Substitutions in a nanobody against an immunoglobulin V-set domain

The target was an immunoglobulin V-set domain-containing protein from Amniota, or possibly one domain of it: MYELVCFPTLGLYTVNAVYGDTITMPCRLEVPDGLMFGKWKYEMPNGSPVFIAFRSSTKKNVQYDDVPEYKDRLSLSENYTLSIKNARISDEKRFVCMLVTEDDVFEEPTIVKVFSK

The starting nanobody, numbered sequentially rather than by an antibody scheme, was: QVQLQESGGGLVQAGGSLRLSCAASGRTDSIKFMGWFRQAPGKEREFVATILLKIDYTYYTDSVKGRFTISRDNAKNTVYLQMNSLKPDDTAVYYCAASVEVPGSFFEAEDYEYWGQGTQVTVSS

Structure prediction before any mutation:
Amino acid sequence: MYELVCFPTLGLYTVNAVYGDTITMPCRLEVPDGLMFGKWKYEMPNGSPVFIAFRSSTKKNVQYDDVPEYKDRLSLSENYTLSIKNARISDEKRFVCMLVTEDDVFEEPTIVKVFSK
Amino acid sequence: QVQLQESGGGLVQAGGSLRLSCAASGRTDSIKFMGWFRQAPGKEREFVATILLKIDYTYYTDSVKGRFTISRDNAKNTVYLQMNSLKPDDTAVYYCAASVEVPGSFFEAEDYEYWGQGTQVTVSS
Repeated sequence: MYELVCFPTLGLYTVNAVYGDTITMPCRLEVPDGLMFGKWKYEMPNGSPVFIAFRSSTKKNVQYDDVPEYKDRLSLSENYTLSIKNARISDEKRFVCMLVTEDDVFEEPTIVKVFSK
Repeated sequence: QVQLQESGGGLVQAGGSLRLSCAASGRTDSIKFMGWFRQAPGKEREFVATILLKIDYTYYTDSVKGRFTISRDNAKNTVYLQMNSLKPDDTAVYYCAASVEVPGSFFEAEDYEYWGQGTQVTVSS
């Protein structure tokens, strides 16, 4: 018999934002030893990833992908928290934090919900 | 201790494809990253793509995303750059690079210790 076992802490994380406010998504992954960099992406409905932000762990430089929808709206902190200014309904997506080491890629999703008023 | 040899450059019309190869020799088991840079006449050398060999993680500069693919063979000694939908702006000398250390980034030339001699890619309009 095969059993699917979930970790007790693997529940989906949802961030609720009000239209026009800043969306704040912490990266809830424990920072691994040997972290090289972190990234954020969102998933298209067909499952394809769209990468939007990058931060190196050692040089602490930040880069934002050329995605017109998010131009000038993103901020990625040193602890890999992603902020999106001026929340819109189109920001209701599955966002994924990625932390990359020499040996592994770690990912954790965040669901964004945007409410009027 | 690590030598890199590029091949596969040439002349191609816009919209065409080329596949570059980079063969590594020497202490290849120490290599952690391999990547491609390019330098057009009168410009600084710029990052194109890199691959983290242990887990096949790839990263691309924005101007080549969706057109170029970096890959490697299973022996881990050769890295490829498949270049599709080529544009005249892709004309440059392409350099293979390798790093034996975990760099602070991987898209700057200073992060790579070993370099090939370059191969010319020319895309005519």

All structures and effects on binding described here were computed, not measured.

The first design carried F33L, in CDR1 of the nanobody, where the phenylalanine lay against the target's M36. Predicted binding was reduced. The variant could not be placed on the target with confidence, so the leucine's contacts were unknown. Methionine packs well against aromatic rings, and the smaller leucine may have been a poorer partner. The starting nanobody remained the running best.

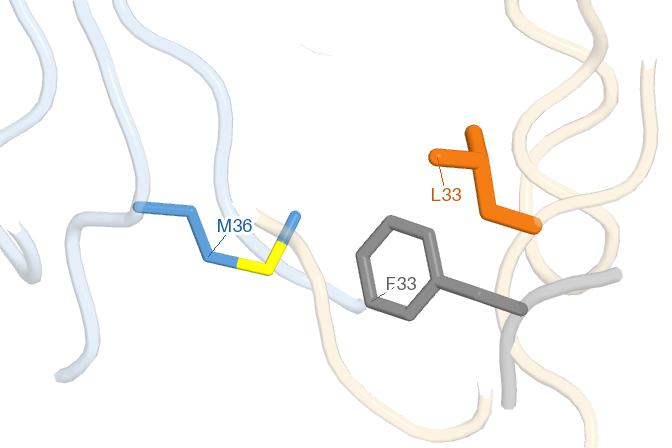
F33L is shown near the target's M36, with the old side chain in gray, the new one in orange and target residues in blue. The close-ups each come from a single predicted structure, whose polar contacts are dashed; only those that persist from model to model count as bonds in the text.

The next design made the substitution G104L in CDR3, at a glycine whose backbone formed a hydrogen bond with the target's S56. This reduced predicted binding, and no reliable pose emerged. Glycine permits close approaches and backbone angles that other residues disfavor, so a leucine may have crowded the site or bent the loop away from the serine.

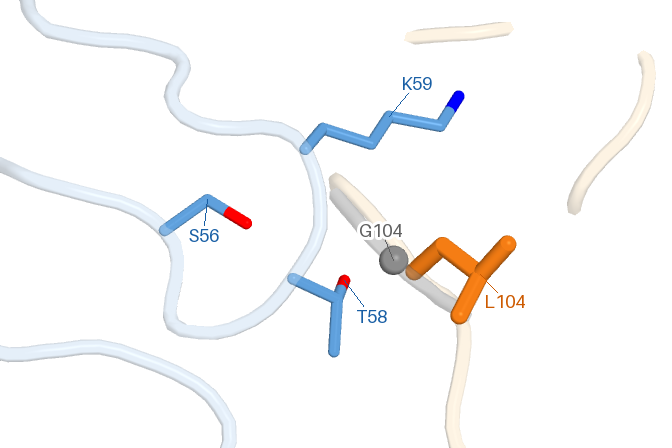
G104L is shown with target residues S56, T58 and K59.

L52D/K54R changed two CDR2 residues facing an acidic target loop. The nanobody's L52 touched the target's E102, while its K54 lay against the target's D103 and formed a salt bridge with it. The pair reduced predicted binding and left the pose uncertain. Arginine preserves a positive charge, whereas aspartate would bring a negative one close to the target's carboxylates. Repulsion was therefore a plausible cause, although neither substitution was tested alone.

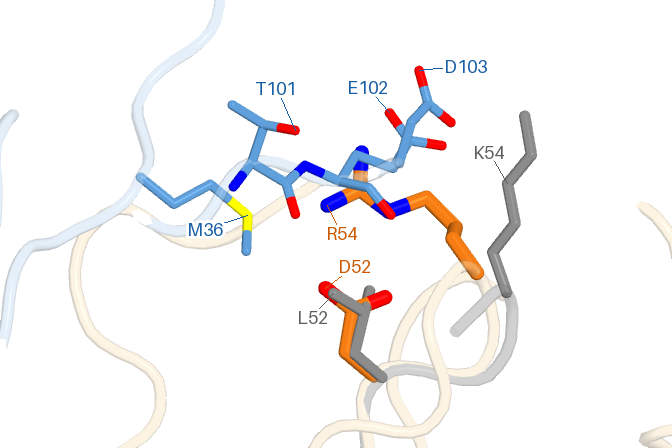
L52D/K54R is laid onto the earlier design's pose, with target residues M36, T101, E102 and D103.

Y59V/G104L combined a substitution at the CDR2 tyrosine, which rested on the target's K39, with replacement of the CDR3 glycine bonded to the target's S56. Predicted binding was reduced, and there was no dependable pose to inspect. Since G104L had been unfavorable by itself, it could account for the result, and little could be learned about the valine.

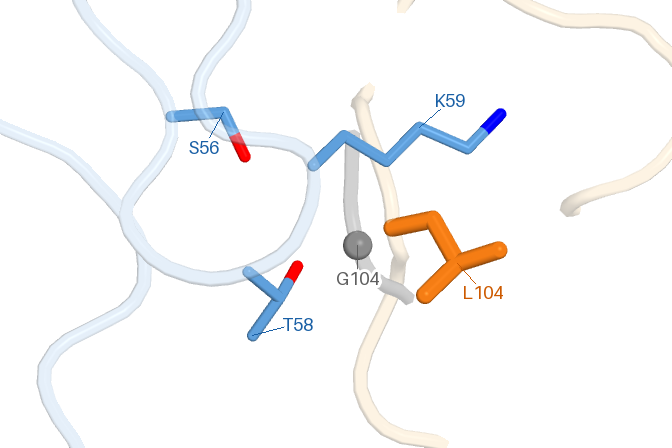
G104L, from the variant laid onto the earlier design's pose, is shown with target residues S56, T58 and K59.

In V102A/D111F, both substitutions fell in CDR3. The valine packed against the target's M36, and the aspartate grazed the target's K59. The design had reduced predicted binding and no well-defined position on the target. Alanine offers less hydrophobic surface to a methionine, and phenylalanine removes a negative charge from beside a lysine. Either loss could have mattered.

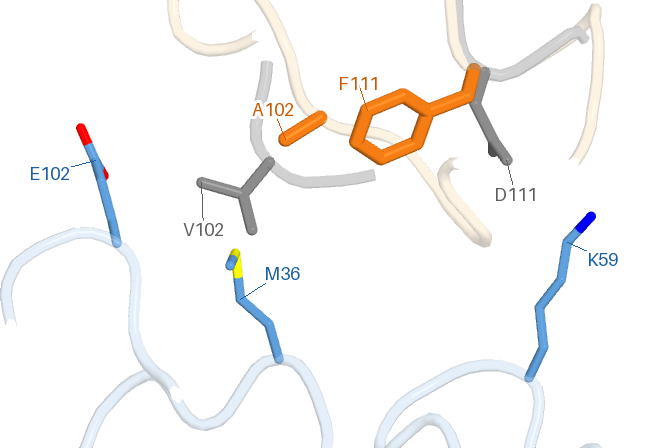
V102A/D111F is laid onto the earlier design's pose, with target residues M36, K59 and E102.

I55N/P103N placed asparagines in two loops. The CDR2 isoleucine had leaned on the target's D103 and D104, and the CDR3 proline had only brushed the target's T58. Together the substitutions reduced predicted binding, and the pose was unresolved. Even acidic residues have carbon atoms for an isoleucine to pack against, so lost packing was one possible cause. A change in the shape of CDR3 was another.

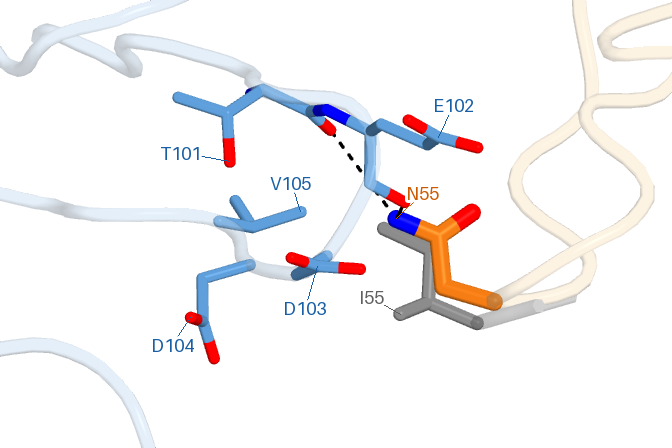
I55N is shown with target residues T101, E102, D103, D104 and V105.

The following design carried Y59M alone, replacing the CDR2 tyrosine that lay on the target's K39. Predicted binding was improved. The methionine packed against the target's F37 instead, and the nanobody's framework residue D62 gained contact with the target's D66. A flexible, nonpolar side chain probably fitted the aromatic surface on the target's strands better than a rigid tyrosine did. Y59M was carried forward in the new running best.

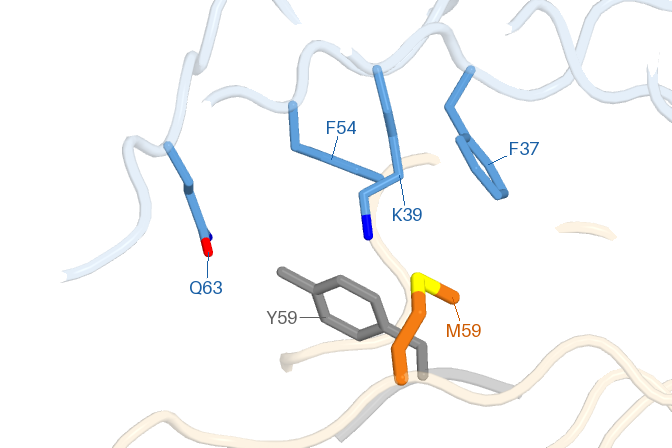
Y59M is shown with target residues F37, K39, F54 and Q63.

On that background, V102P/F107L altered the CDR3 valine on the target's M36 and the CDR3 phenylalanine on the target's F54 and Q63. The result was reduced predicted binding. The proline made no consistent contact, and the leucine kept only a light touch on the target's Q63. Both positions had lost packing, which likely explained the decline, but their shares could not be separated.

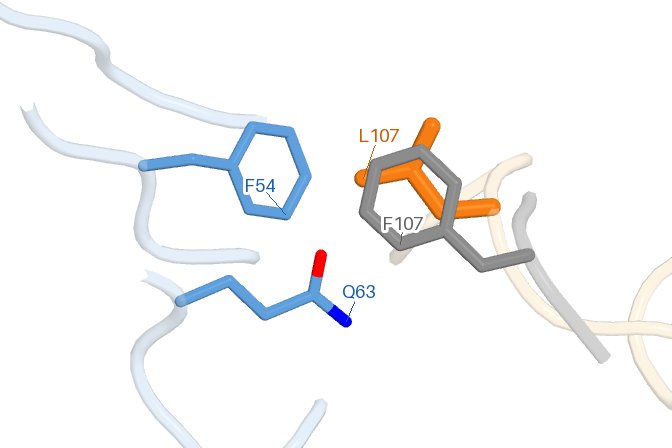
F107L is shown with target residues F54 and Q63.

M59Q/S105Y replaced the CDR2 methionine on the target's F37, along with a CDR3 serine that skimmed the target's F54, S56 and K59. Predicted binding was reduced relative to the running best. The glutamine formed a hydrogen bond with the target's K39, and the tyrosine lay against the target's Q63. However, the nanobody's Y57 lost contact with the target's M98, and its D62 lost both packing and a hydrogen bond to the backbone of the target's D66. The new interactions apparently failed to make up for those given up, perhaps because the bulky tyrosine shifted the nanobody or the glutamine suited the aromatic surface less well.

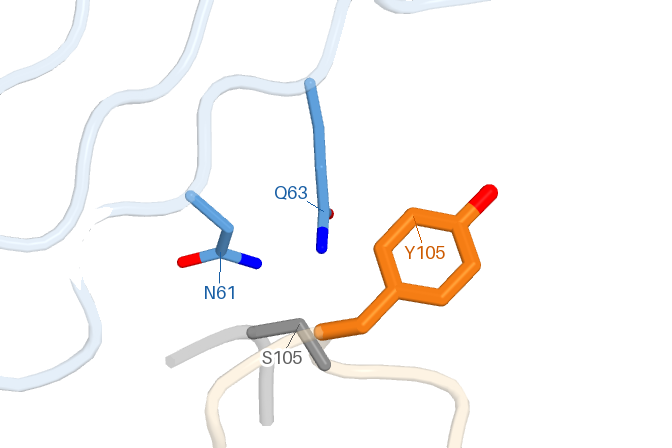
S105Y is shown with target residues N61 and Q63, with the old binder laid onto the new pose.

K32R/D56G changed a CDR1 lysine that packed against the target's E102 and formed a salt bridge with it, and a CDR2 aspartate with no regular target contact. This combination improved predicted binding. The arginine kept the lysine's interactions, and the glycine, like the aspartate, made no lasting contact. Elsewhere, the nanobody's F33 settled against the target's M36, and its Y57 against the target's V105. Arginine may have paired better with the glutamate, or glycine may have relaxed CDR2 and removed negative charge near the acidic target loop. Both substitutions joined Y59M in the running best.

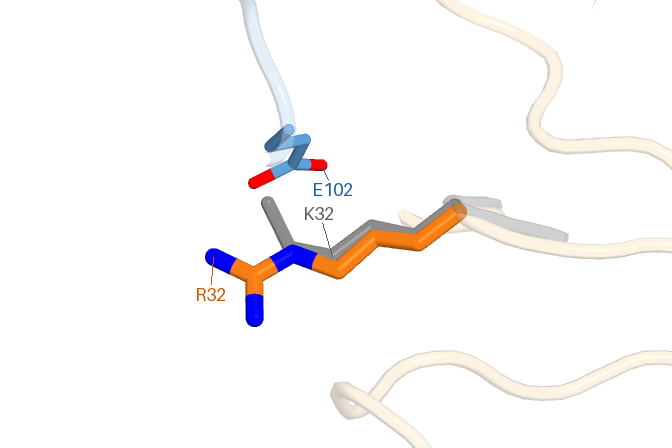
K32R is shown with the target's E102.

The next design introduced F107N at the CDR3 ring that rested on the target's F54 and Q63. It reduced predicted binding. The asparagine only grazed the target's Q63, and contacts were lost between the nanobody's F106 and the target's M36, and between the nanobody's D62 and the target's D66. A small polar side chain presumably could not replace the aromatic packing, and the wider losses suggested that the ring also helped to seat the nanobody.

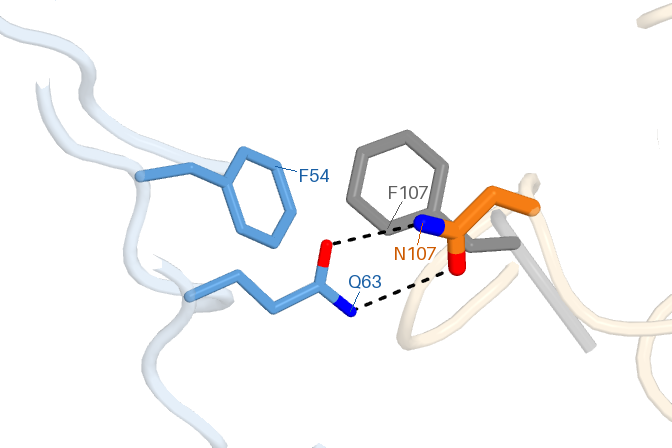
F107N is shown with target residues F54 and Q63.

P103L/D111Q replaced two CDR3 residues at the margin of the interface, the proline lightly touching the target's T58 and the aspartate lightly touching the target's K59. Predicted binding was greatly reduced. Neither new residue held a contact. The nanobody's K54 gained packing on the target's E102, but its G104 lost the backbone hydrogen bond to the target's S56, and its F33 and D62 parted from the target's M36 and D66, respectively. The two slight contacts alone hardly explained so large an effect. The loop may have shifted, or the aspartate's attraction to the lysine may have mattered more than their light contact implied.

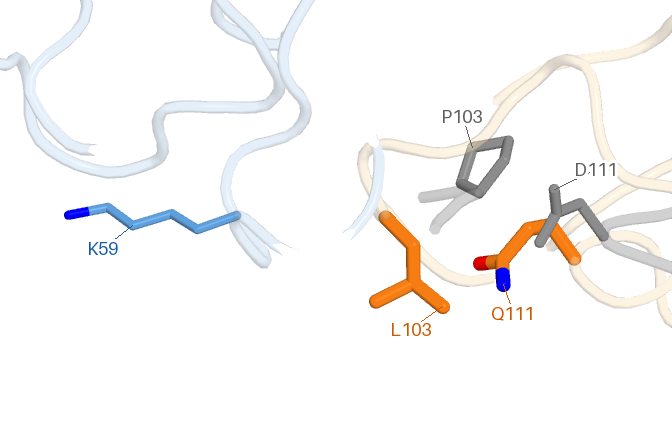
P103L/D111Q is shown with the target's K59.

P103R/S105G changed the residues on either side of the nanobody's G104. In the running best, the proline brushed the target's T58 and the serine brushed the target's F54 and N61. Here predicted binding was improved. The arginine engaged the target's T58 through a backbone hydrogen bond, and the new glycine just reached the target's K59. The nanobody's Y57 gained a hydrogen bond to the target's K39, although its F33 left the target's M36. The pair may have let CDR3 lie more favorably along the target loop. Simply removing proline seemed an incomplete explanation, since the designs with asparagine or leucine there had fared worse, albeit with other substitutions present. Both changes entered the running best.

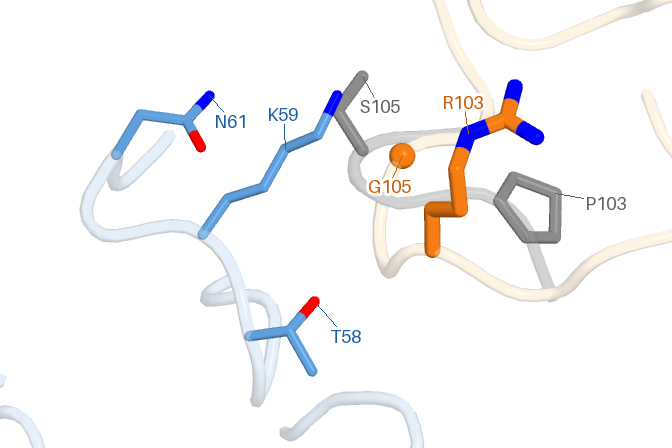
P103R/S105G is shown with target residues T58, K59 and N61.

F107N was then made in this altered CDR3, where the phenylalanine still lay on the target's F54 and Q63. Predicted binding was sharply reduced. The asparagine made only glancing contact with the target's N61 and Q63. The nanobody's Y57 lost its hydrogen bond to the target's K39, while its F33 returned to the target's M36. With the same substitution unfavorable on two backgrounds, the ring's packing appeared to be an important anchor.

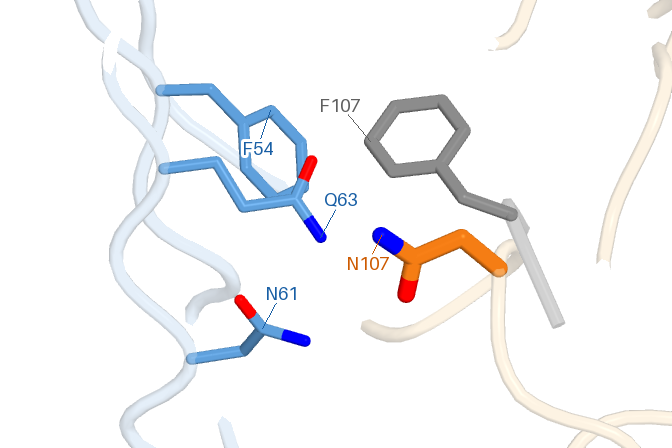
F107N is shown with target residues F54, N61 and Q63.

V102P/F106T replaced the CDR3 valine on the target's M36 and the CDR3 phenylalanine on the target's M36 and F37. The design showed greatly reduced predicted binding. The proline scarcely reached the target's M36, and the threonine merely skimmed the target's F37 and F54. The nanobody's F33, L52 and I55 gained contacts with the target's M36, E102 and D104, respectively, but these evidently did not compensate. Thinner coverage of the hydrophobic patch was the likely cause, though it could not be assigned to either substitution alone.

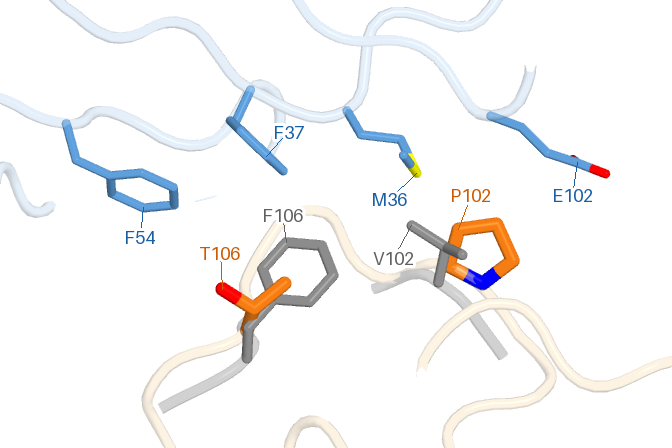
V102P/F106T is shown with target residues M36, F37, F54 and E102.

The best design overall carried K32R/D56G/Y59M/P103R/S105G. Its predicted binding was greatly improved over the start, and its interface was modelled with moderate confidence. Its sequence was: QVQLQESGGGLVQAGGSLRLSCAASGRTDSIRFMGWFRQAPGKEREFVATILLKIGYTMYTDSVKGRFTISRDNAKNTVYLQMNSLKPDDTAVYYCAASVEVRGGFFEAEDYEYWGQGTQVTVSS

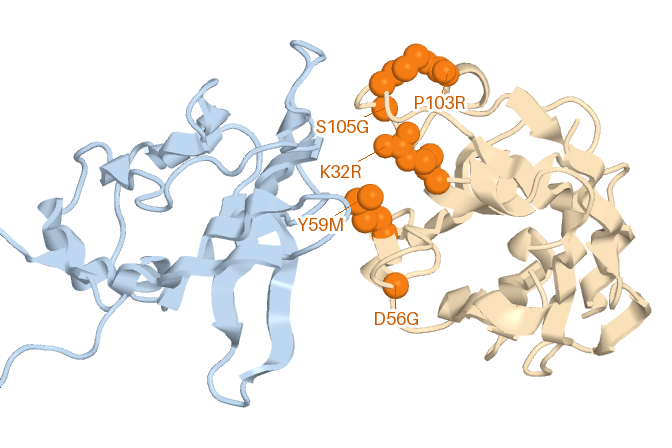
The final complex is shown with the target in pale blue, the nanobody in pale orange and the side chains that differ from the start as orange spheres.

The predictions favored a binder that covered the target's hydrophobic patch of M36, F37, F54, M98 and V105 with nonpolar and aromatic side chains. In the nanobody these came from L52, Y57, M59, V102, F106 and F107. Single substitutions supported methionine over tyrosine at position 59, phenylalanine over asparagine at 107, and phenylalanine over leucine at 33, although that ring's contact came and went.

Around this patch, the favored design matched the target's charges. Its R32 and K54 formed salt bridges with the target's E102 and D103, with its I55 packed alongside, while its K65 paired with the target's D65 and its D111 with the target's K59. The match was imperfect, as its D62 remained near the target's D65 and D66. Backbone hydrogen bonds from its R103 and G104 held the target's T58 and S56, and glycines at nanobody positions 56 and 105 accompanied gains in predicted binding.

The predictions argued most directly against a bulky residue at nanobody position 104 and against losing the rings at 33 and 107. On the weaker evidence of paired substitutions, they also disfavored an acid at 52, a small polar residue at 55 or 106, alanine or proline at 102, a large ring at 105, and removal of the negative charge at 111.